The target is deoxyuridine 5'-triphosphate nucleotidohydrolase.

Target sequence: MSEENLELKVEKLSADAILPTRGTEQSVGLDLYSNVEATIKPHDRTAIETGIAVAIPRGYYGRVASRSGLSLKFGLEVGAGVIDPDYRGPLVVILYNHSNIEYKVTKGSRIAQLICEKCALPAIVEVAAGSFKSEKDLQTERGTKGFGSTGV

Starting nanobody, numbered sequentially along the chain: QVQLVESGGGLVQAGGSLRLACIASGRYLDLFWFAWFRQAPGKEREFVAAIGLSGRYTYYGESVKGRFTISRDNAKNTVYLQMNRLKPEDTAVYFCAARVILYSNPRNPNAYDFWGQGTQVTVSS

Every structure and every change in binding described here is computed, not measured.

Problem: Round 1 swaps the binder's S to D at position 54 and Y to V at position 103. What happens to predicted binding?

Solution: It is weaker, so the starting sequence remains the working design. Binder S54, in CDR2, hydrogen-bonds to target E49, while Y103, in CDR3, lies against target G81, V82, I83 and Y87 and bonds to the backbone of V92. The variant has no reliable pose, but aspartate may repel E49, and valine may be too short to replace the ring.

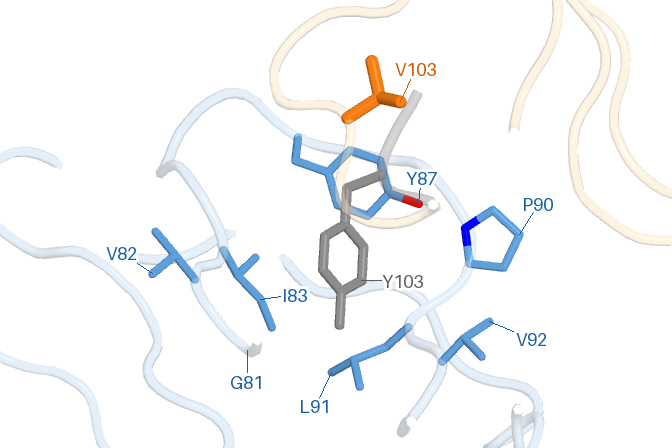
Y to V at position 103 near target I83, Y87 and V92, with the old side chain gray, the new one orange and target residues blue. Only one of the repeated predictions is pictured each time, with dashes for its possible hydrogen bonds; only those that persist from model to model count as bonds in the text.

Problem: Round 2 swaps Y to E at both positions 28 and 57. How does the design fare?

Solution: The pair is expected to reduce affinity and is dropped. Binder Y28, in CDR1, rests on target R45, and Y57, in CDR2, covers target L13, E49 and G51 and hydrogen-bonds to N35. The glutamates cannot be placed with confidence, though losing two aromatic surfaces is a plausible cost.

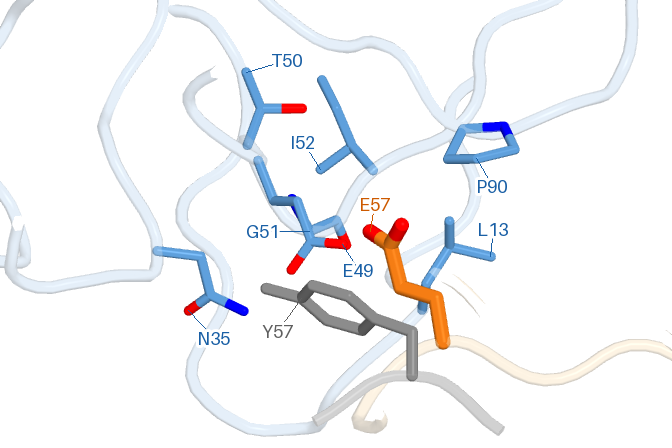
Y to E at position 57, beside target L13, N35, E49 and G51.

Problem: Round 3 tries Y to L at both positions 28 and 103. What follows?

Solution: By the model, this variant is less likely to bind, and both tyrosines stay. Its pose is uncertain. Leucine is hydrophobic, but it has no hydroxyl for the backbone of target V92 and may fit less well against target R45.

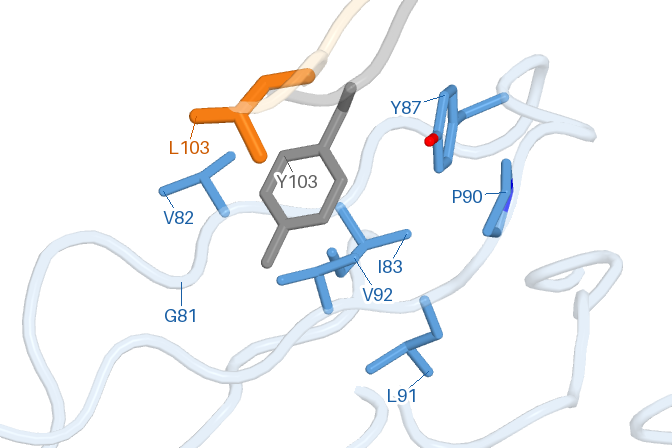
Y to L at position 103, among target G81, I83, Y87 and V92.

Problem: What comes of round 4, with L to A at position 31 and Y to N at position 57?

Solution: These swaps are predicted to weaken binding and are not kept. Binder L31, in CDR1, touches target T46, and Y57 spans the patch around target L13. Both replacements are smaller and may give up packing, although there is no trustworthy pose to check.

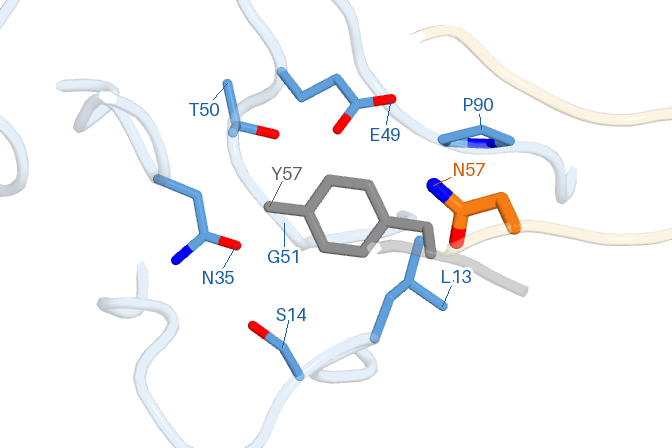
Y to N at position 57, near target L13, N35 and E49.

Problem: Round 5 pairs L to A at position 31 with Y to R at position 57. What is the effect?

Solution: The combination is expected to hurt, so the working design stands. Arginine could in principle pair with target E49, but the model finds no convincing arrangement. The cost may come from losing the ring against target L13, the leucine against target T46, or both.

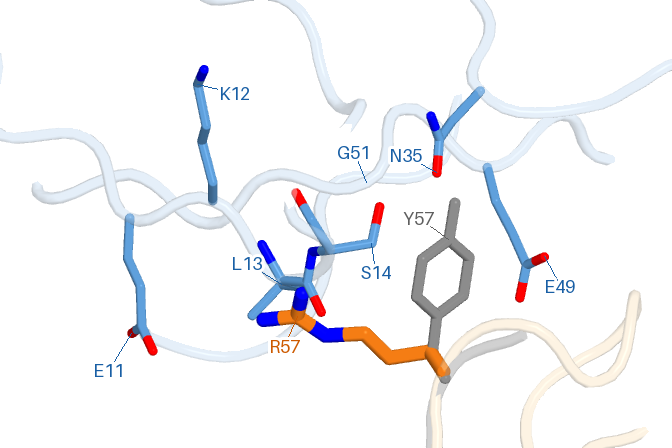
Y to R at position 57, laid onto the earlier design's pose near target L13, N35 and E49.

Problem: Round 6 swaps I to A at position 101 and S to G at position 104, both in CDR3. How does the prediction respond?

Solution: Predicted binding is about the same, and neither swap is adopted. Binder I101 sits against target A47 and V92, whereas alanine only grazes V92. Position 104 brushes target Y87 either way. The isoleucine's packing appears to matter little here.

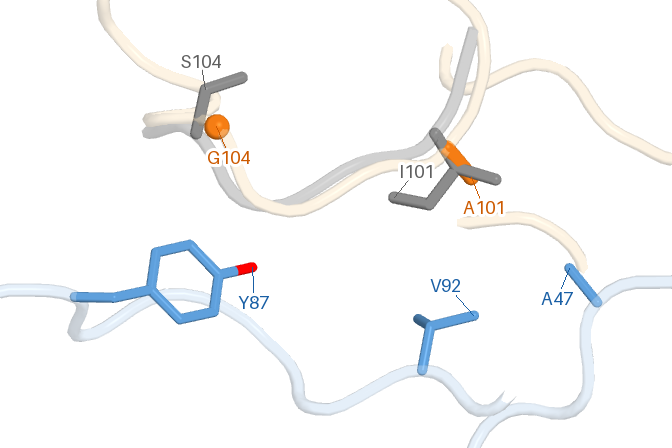
I to A at position 101 and S to G at position 104, with target A47, Y87 and V92.

Problem: Round 7 swaps G to I at position 52 and Y to M at position 103. What results?

Solution: The pair is expected to enhance affinity and enters the working design. In CDR2, a glycine that skims target E49 becomes an isoleucine resting on target P90. Binder M103 gives up the tyrosine's bond to target V92 and its contact with V82, but adds L91 and a backbone-to-backbone hydrogen bond with D84.

Elsewhere, binder L53 reaches target P90 and V92, and binder R56 forms a salt bridge with target E49. Binder W33 leaves P90, and the backbones of binder L53 and S54 release E49. A closer hydrophobic fit may explain the gain, though neither swap can be credited alone.

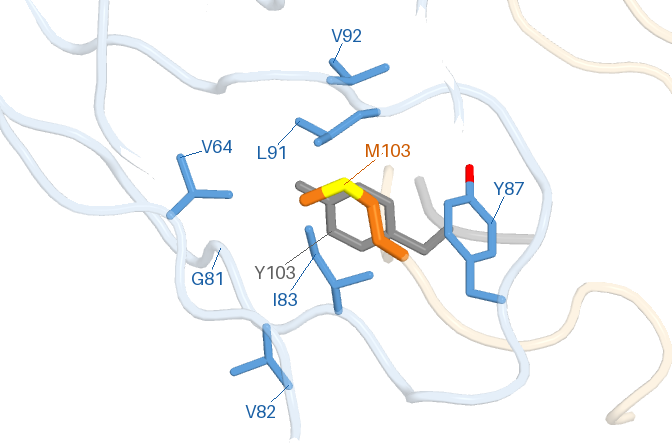
Y to M at position 103, among target G81, I83, Y87, L91 and V92.

Problem: Round 8 brings Y to F at position 59 and S to D at position 104. How does it compare?

Solution: Predicted binding is weaker, and both swaps are discarded. Binder Y59, in CDR2, lightly touches target R88, G89 and P90, while S104 lies against target D84. An aspartate there would probably repel D84, but the variant's pose is too uncertain to show it.

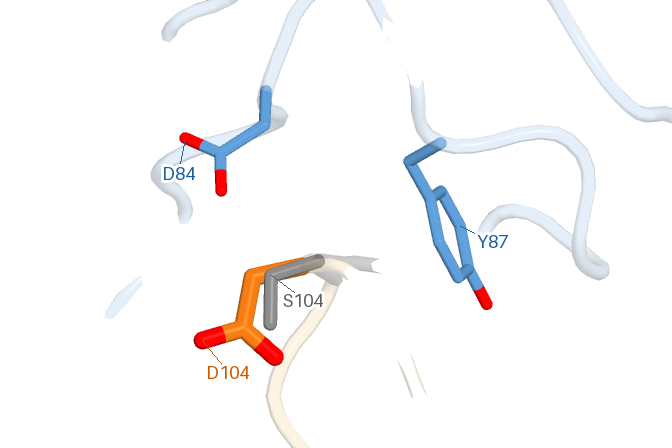
S to D at position 104, beside target D84 and Y87.

Problem: In round 9, what do R to I at position 56 and I to V at position 101 do?

Solution: They are expected to reduce affinity and are left behind. Isoleucine cannot keep binder R56's salt bridge with target E49, while position 101 makes only glancing contact before and after. The lost charge pair is the likelier cause. New contacts from binder Y28 and W33 to target R45 and Y87, respectively, do not make up the difference.

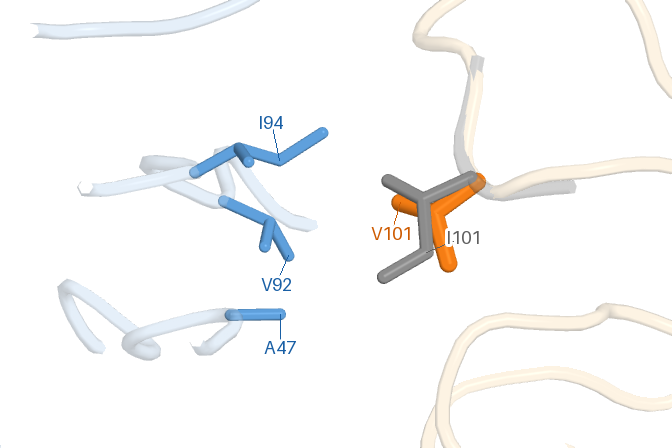
I to V at position 101, near target A47, V92 and I94.

Problem: Round 10 swaps Y to K at position 57 and N to G at position 105. What does the model predict?

Solution: The variant is far less likely to bind, by the model, and is rejected. In the working design, Y57 leans on target L13 and P90, and N105, in CDR3, hydrogen-bonds to target D86. No dependable pose emerges, but lysine lacks the flat ring and glycine has no side chain to offer D86, so either loss could matter.

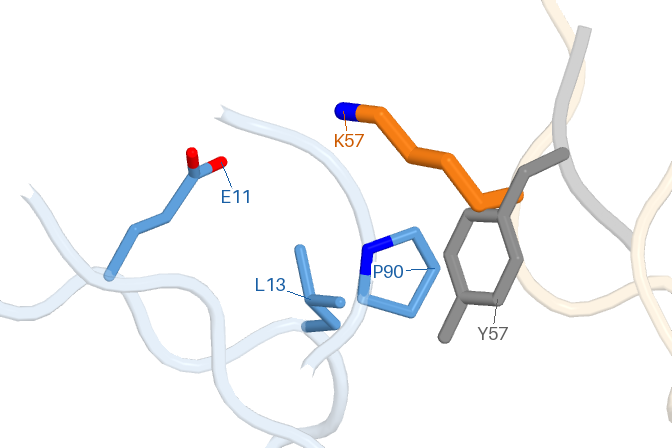
Y to K at position 57, with target E11, L13 and P90.

Problem: Round 11 combines Y to L at position 28 with Y to F at position 59. What is the outcome?

Solution: Expected affinity is essentially unchanged, and the working design stays. Position 28 only grazes target R45 with either residue. Binder F59 settles against target G89, and W33 gains contact with target Y87. Since F59 is tolerated here, the aspartate at binder position 104 becomes the main suspect in round 8.

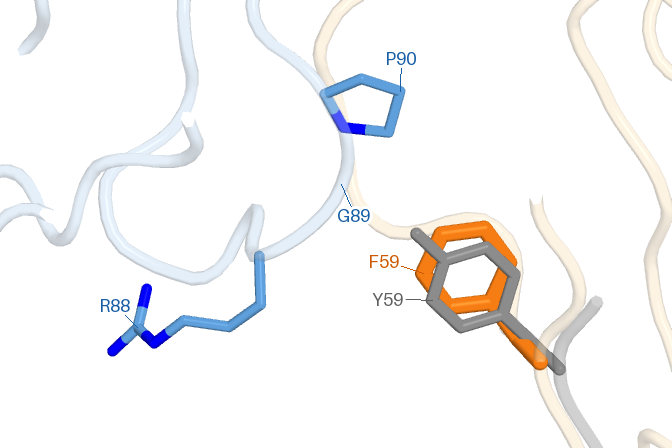
Y to F at position 59, beside target R88, G89 and P90.

Problem: Round 12 swaps S to R at position 54 and P to F at position 106. How does the design fare?

Solution: Predicted binding is much stronger, and both swaps are carried forward. Neither old residue holds a steady contact in the working design. Now binder R54 forms a salt bridge with target E49, and F106, in CDR3, lies against target Y87 and G89. Binder W33 also meets Y87, and binder Y59 meets target P90. A complementary charge and a broad aromatic face may both contribute.

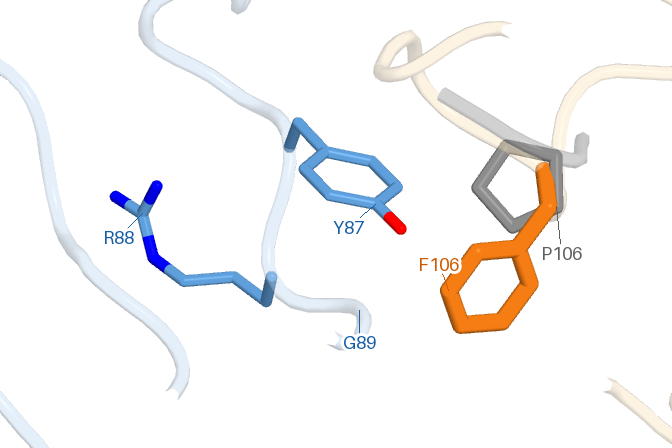
P to F at position 106, near target Y87, R88 and G89.

Problem: What happens in round 13, with R to K at position 56 and S to D at position 104?

Solution: The pair is expected to hurt and is set aside. Binder K56 preserves the arginine's packing and salt bridge with target E49. Binder D104 still touches target D84, as serine does, but brings two negative charges together. Repulsion is the likely explanation, consistent with round 8.

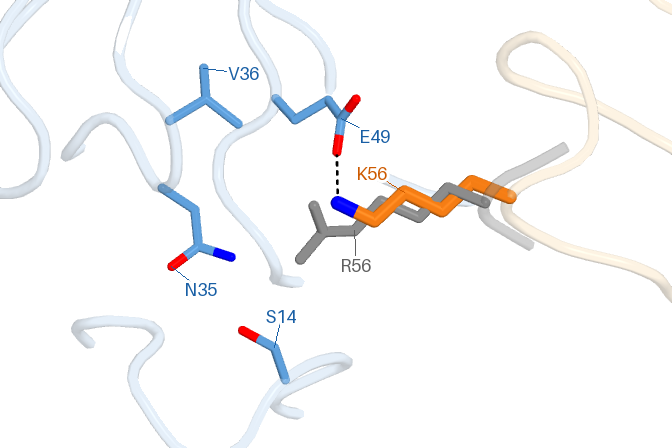
R to K at position 56, near target N35 and E49.

Problem: Round 14 swaps M to Y at position 103 and F to P at position 106. What follows?

Solution: This is predicted to weaken binding greatly, so M103 and F106 remain. Binder Y103 packs extensively and regains its bond to the backbone of target V92. However, proline loses the phenylalanine's hold on target Y87 and G89, and binder N105 no longer bonds to target D86. This suggests that F106 matters, without isolating it.

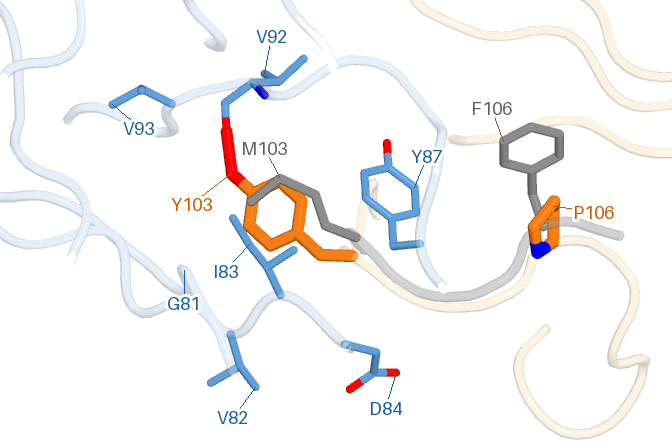
M to Y at position 103 and F to P at position 106, with target I83, D84, Y87 and V92.

Problem: Round 15 tries I to F at position 52 and A to S at position 111. What is the effect?

Solution: The swaps are expected to help, and both join the working design. Binder F52 covers target V92 as well as P90, which the isoleucine already reaches. Binder W33 gains contact with P90 and Y57 with target E49, while binder L53 withdraws from P90 and V92, and M103 from V92. Position 111, in CDR3, has no lasting contact either way, so the larger ring is the more plausible cause.

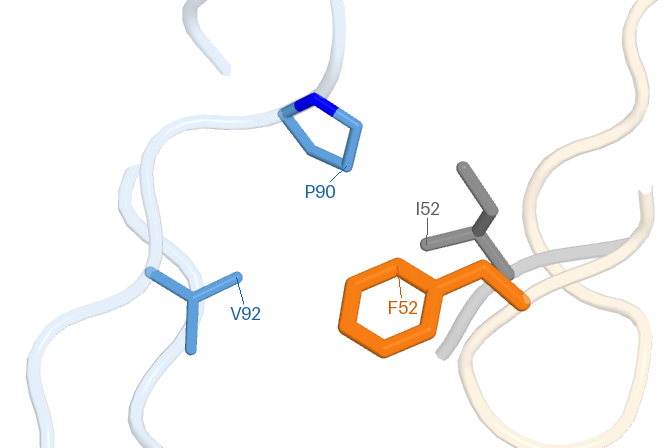
I to F at position 52, beside target P90 and V92.

Problem: Round 16 swaps Y to Q at position 59 and S to G at position 104. How does the prediction respond?

Solution: Predicted binding is far weaker, and neither swap is kept. Binder Y59 rests on target P90, whereas glutamine merely brushes R88. Binder Y57 trades its contacts with target E49 for a bond to the backbone of R88, and F106 loses target G89, though L53 regains P90. Position 104 makes only light contact, and glycine is tolerated there in round 6, which points toward the missing ring at 59.

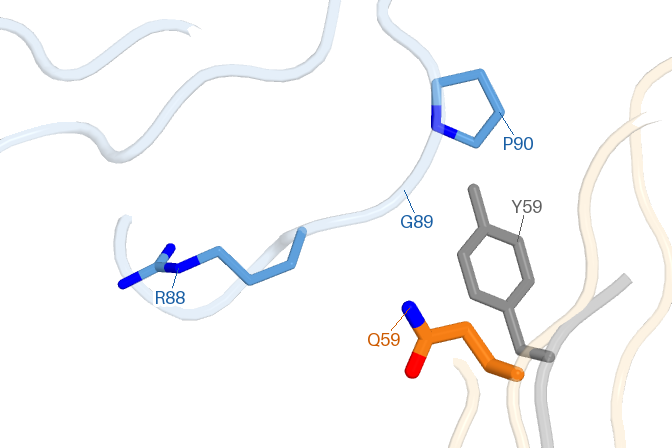
Y to Q at position 59, near target R88, G89 and P90.

Problem: Round 17 brings F to M at position 34 and R to K at position 99. What results?

Solution: By the model, binding is about as likely as before, and the working design is unchanged. Position 34, in CDR1, makes no steady target contact with either residue. Binder R99, in CDR3, only skims target Y87, so losing that touch with lysine appears to cost little.

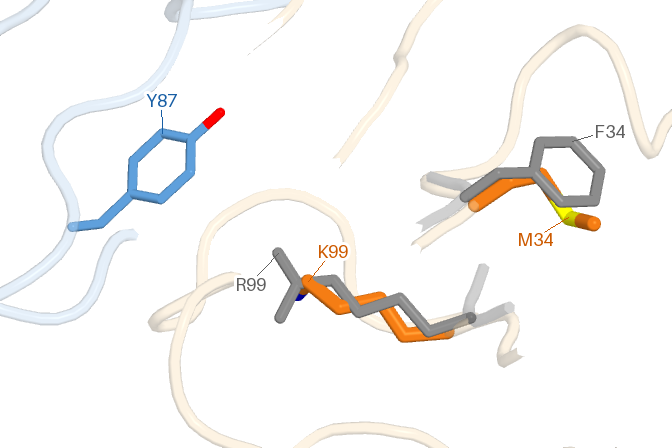
R to K at position 99 and F to M at position 34, with target Y87.

The best design is the one from round 15, predicted to bind much more strongly than the start. It carries F52, R54, M103, F106 and S111, and its interface is modelled with confidence.

Final sequence: QVQLVESGGGLVQAGGSLRLACIASGRYLDLFWFAWFRQAPGKEREFVAAIFLRGRYTYYGESVKGRFTISRDNAKNTVYLQMNRLKPEDTAVYFCAARVILMSNFRNPNSYDFWGQGTQVTVSS

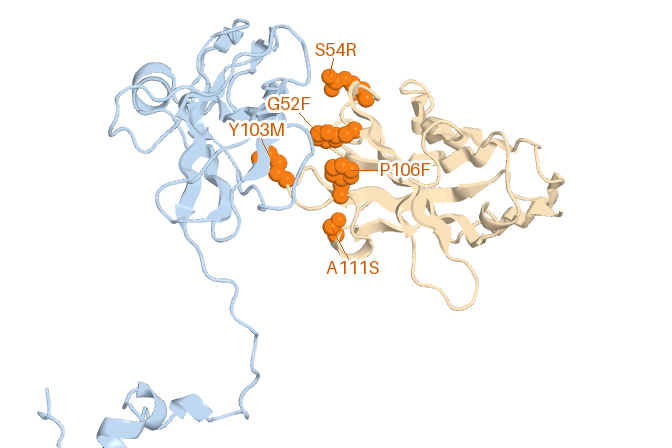
The whole final complex, with the target pale blue, the binder pale orange and side chains that differ from the start as orange spheres.

The predictions favor a binder that covers the target's stretch from Y87 to V92 with aromatic side chains: W33 on Y87 and P90, F52 on P90 and V92, Y59 on P90, and F106 on Y87 and G89. They also favor a flexible, hydrophobic methionine at binder position 103, lying among target G81, I83, Y87 and L91 with its backbone bonded to D84. Around this patch, binder Y57 spans target L13, E49 and P90, a positive charge at binder position 56 pairs with E49, and binder N105 hydrogen-bonds to target D86. The role of binder R54 is less certain, as its salt bridge is not among the final contacts.

Because every swap comes in a pair, preferences at single positions are inferences. Binder positions 28, 34, 99 and 101 appear to tolerate some change. The predictions argue against an acidic residue at 104 beside target D84, against losing the positive charge at 56, and against giving up the aromatic rings at 57, 59 and 106.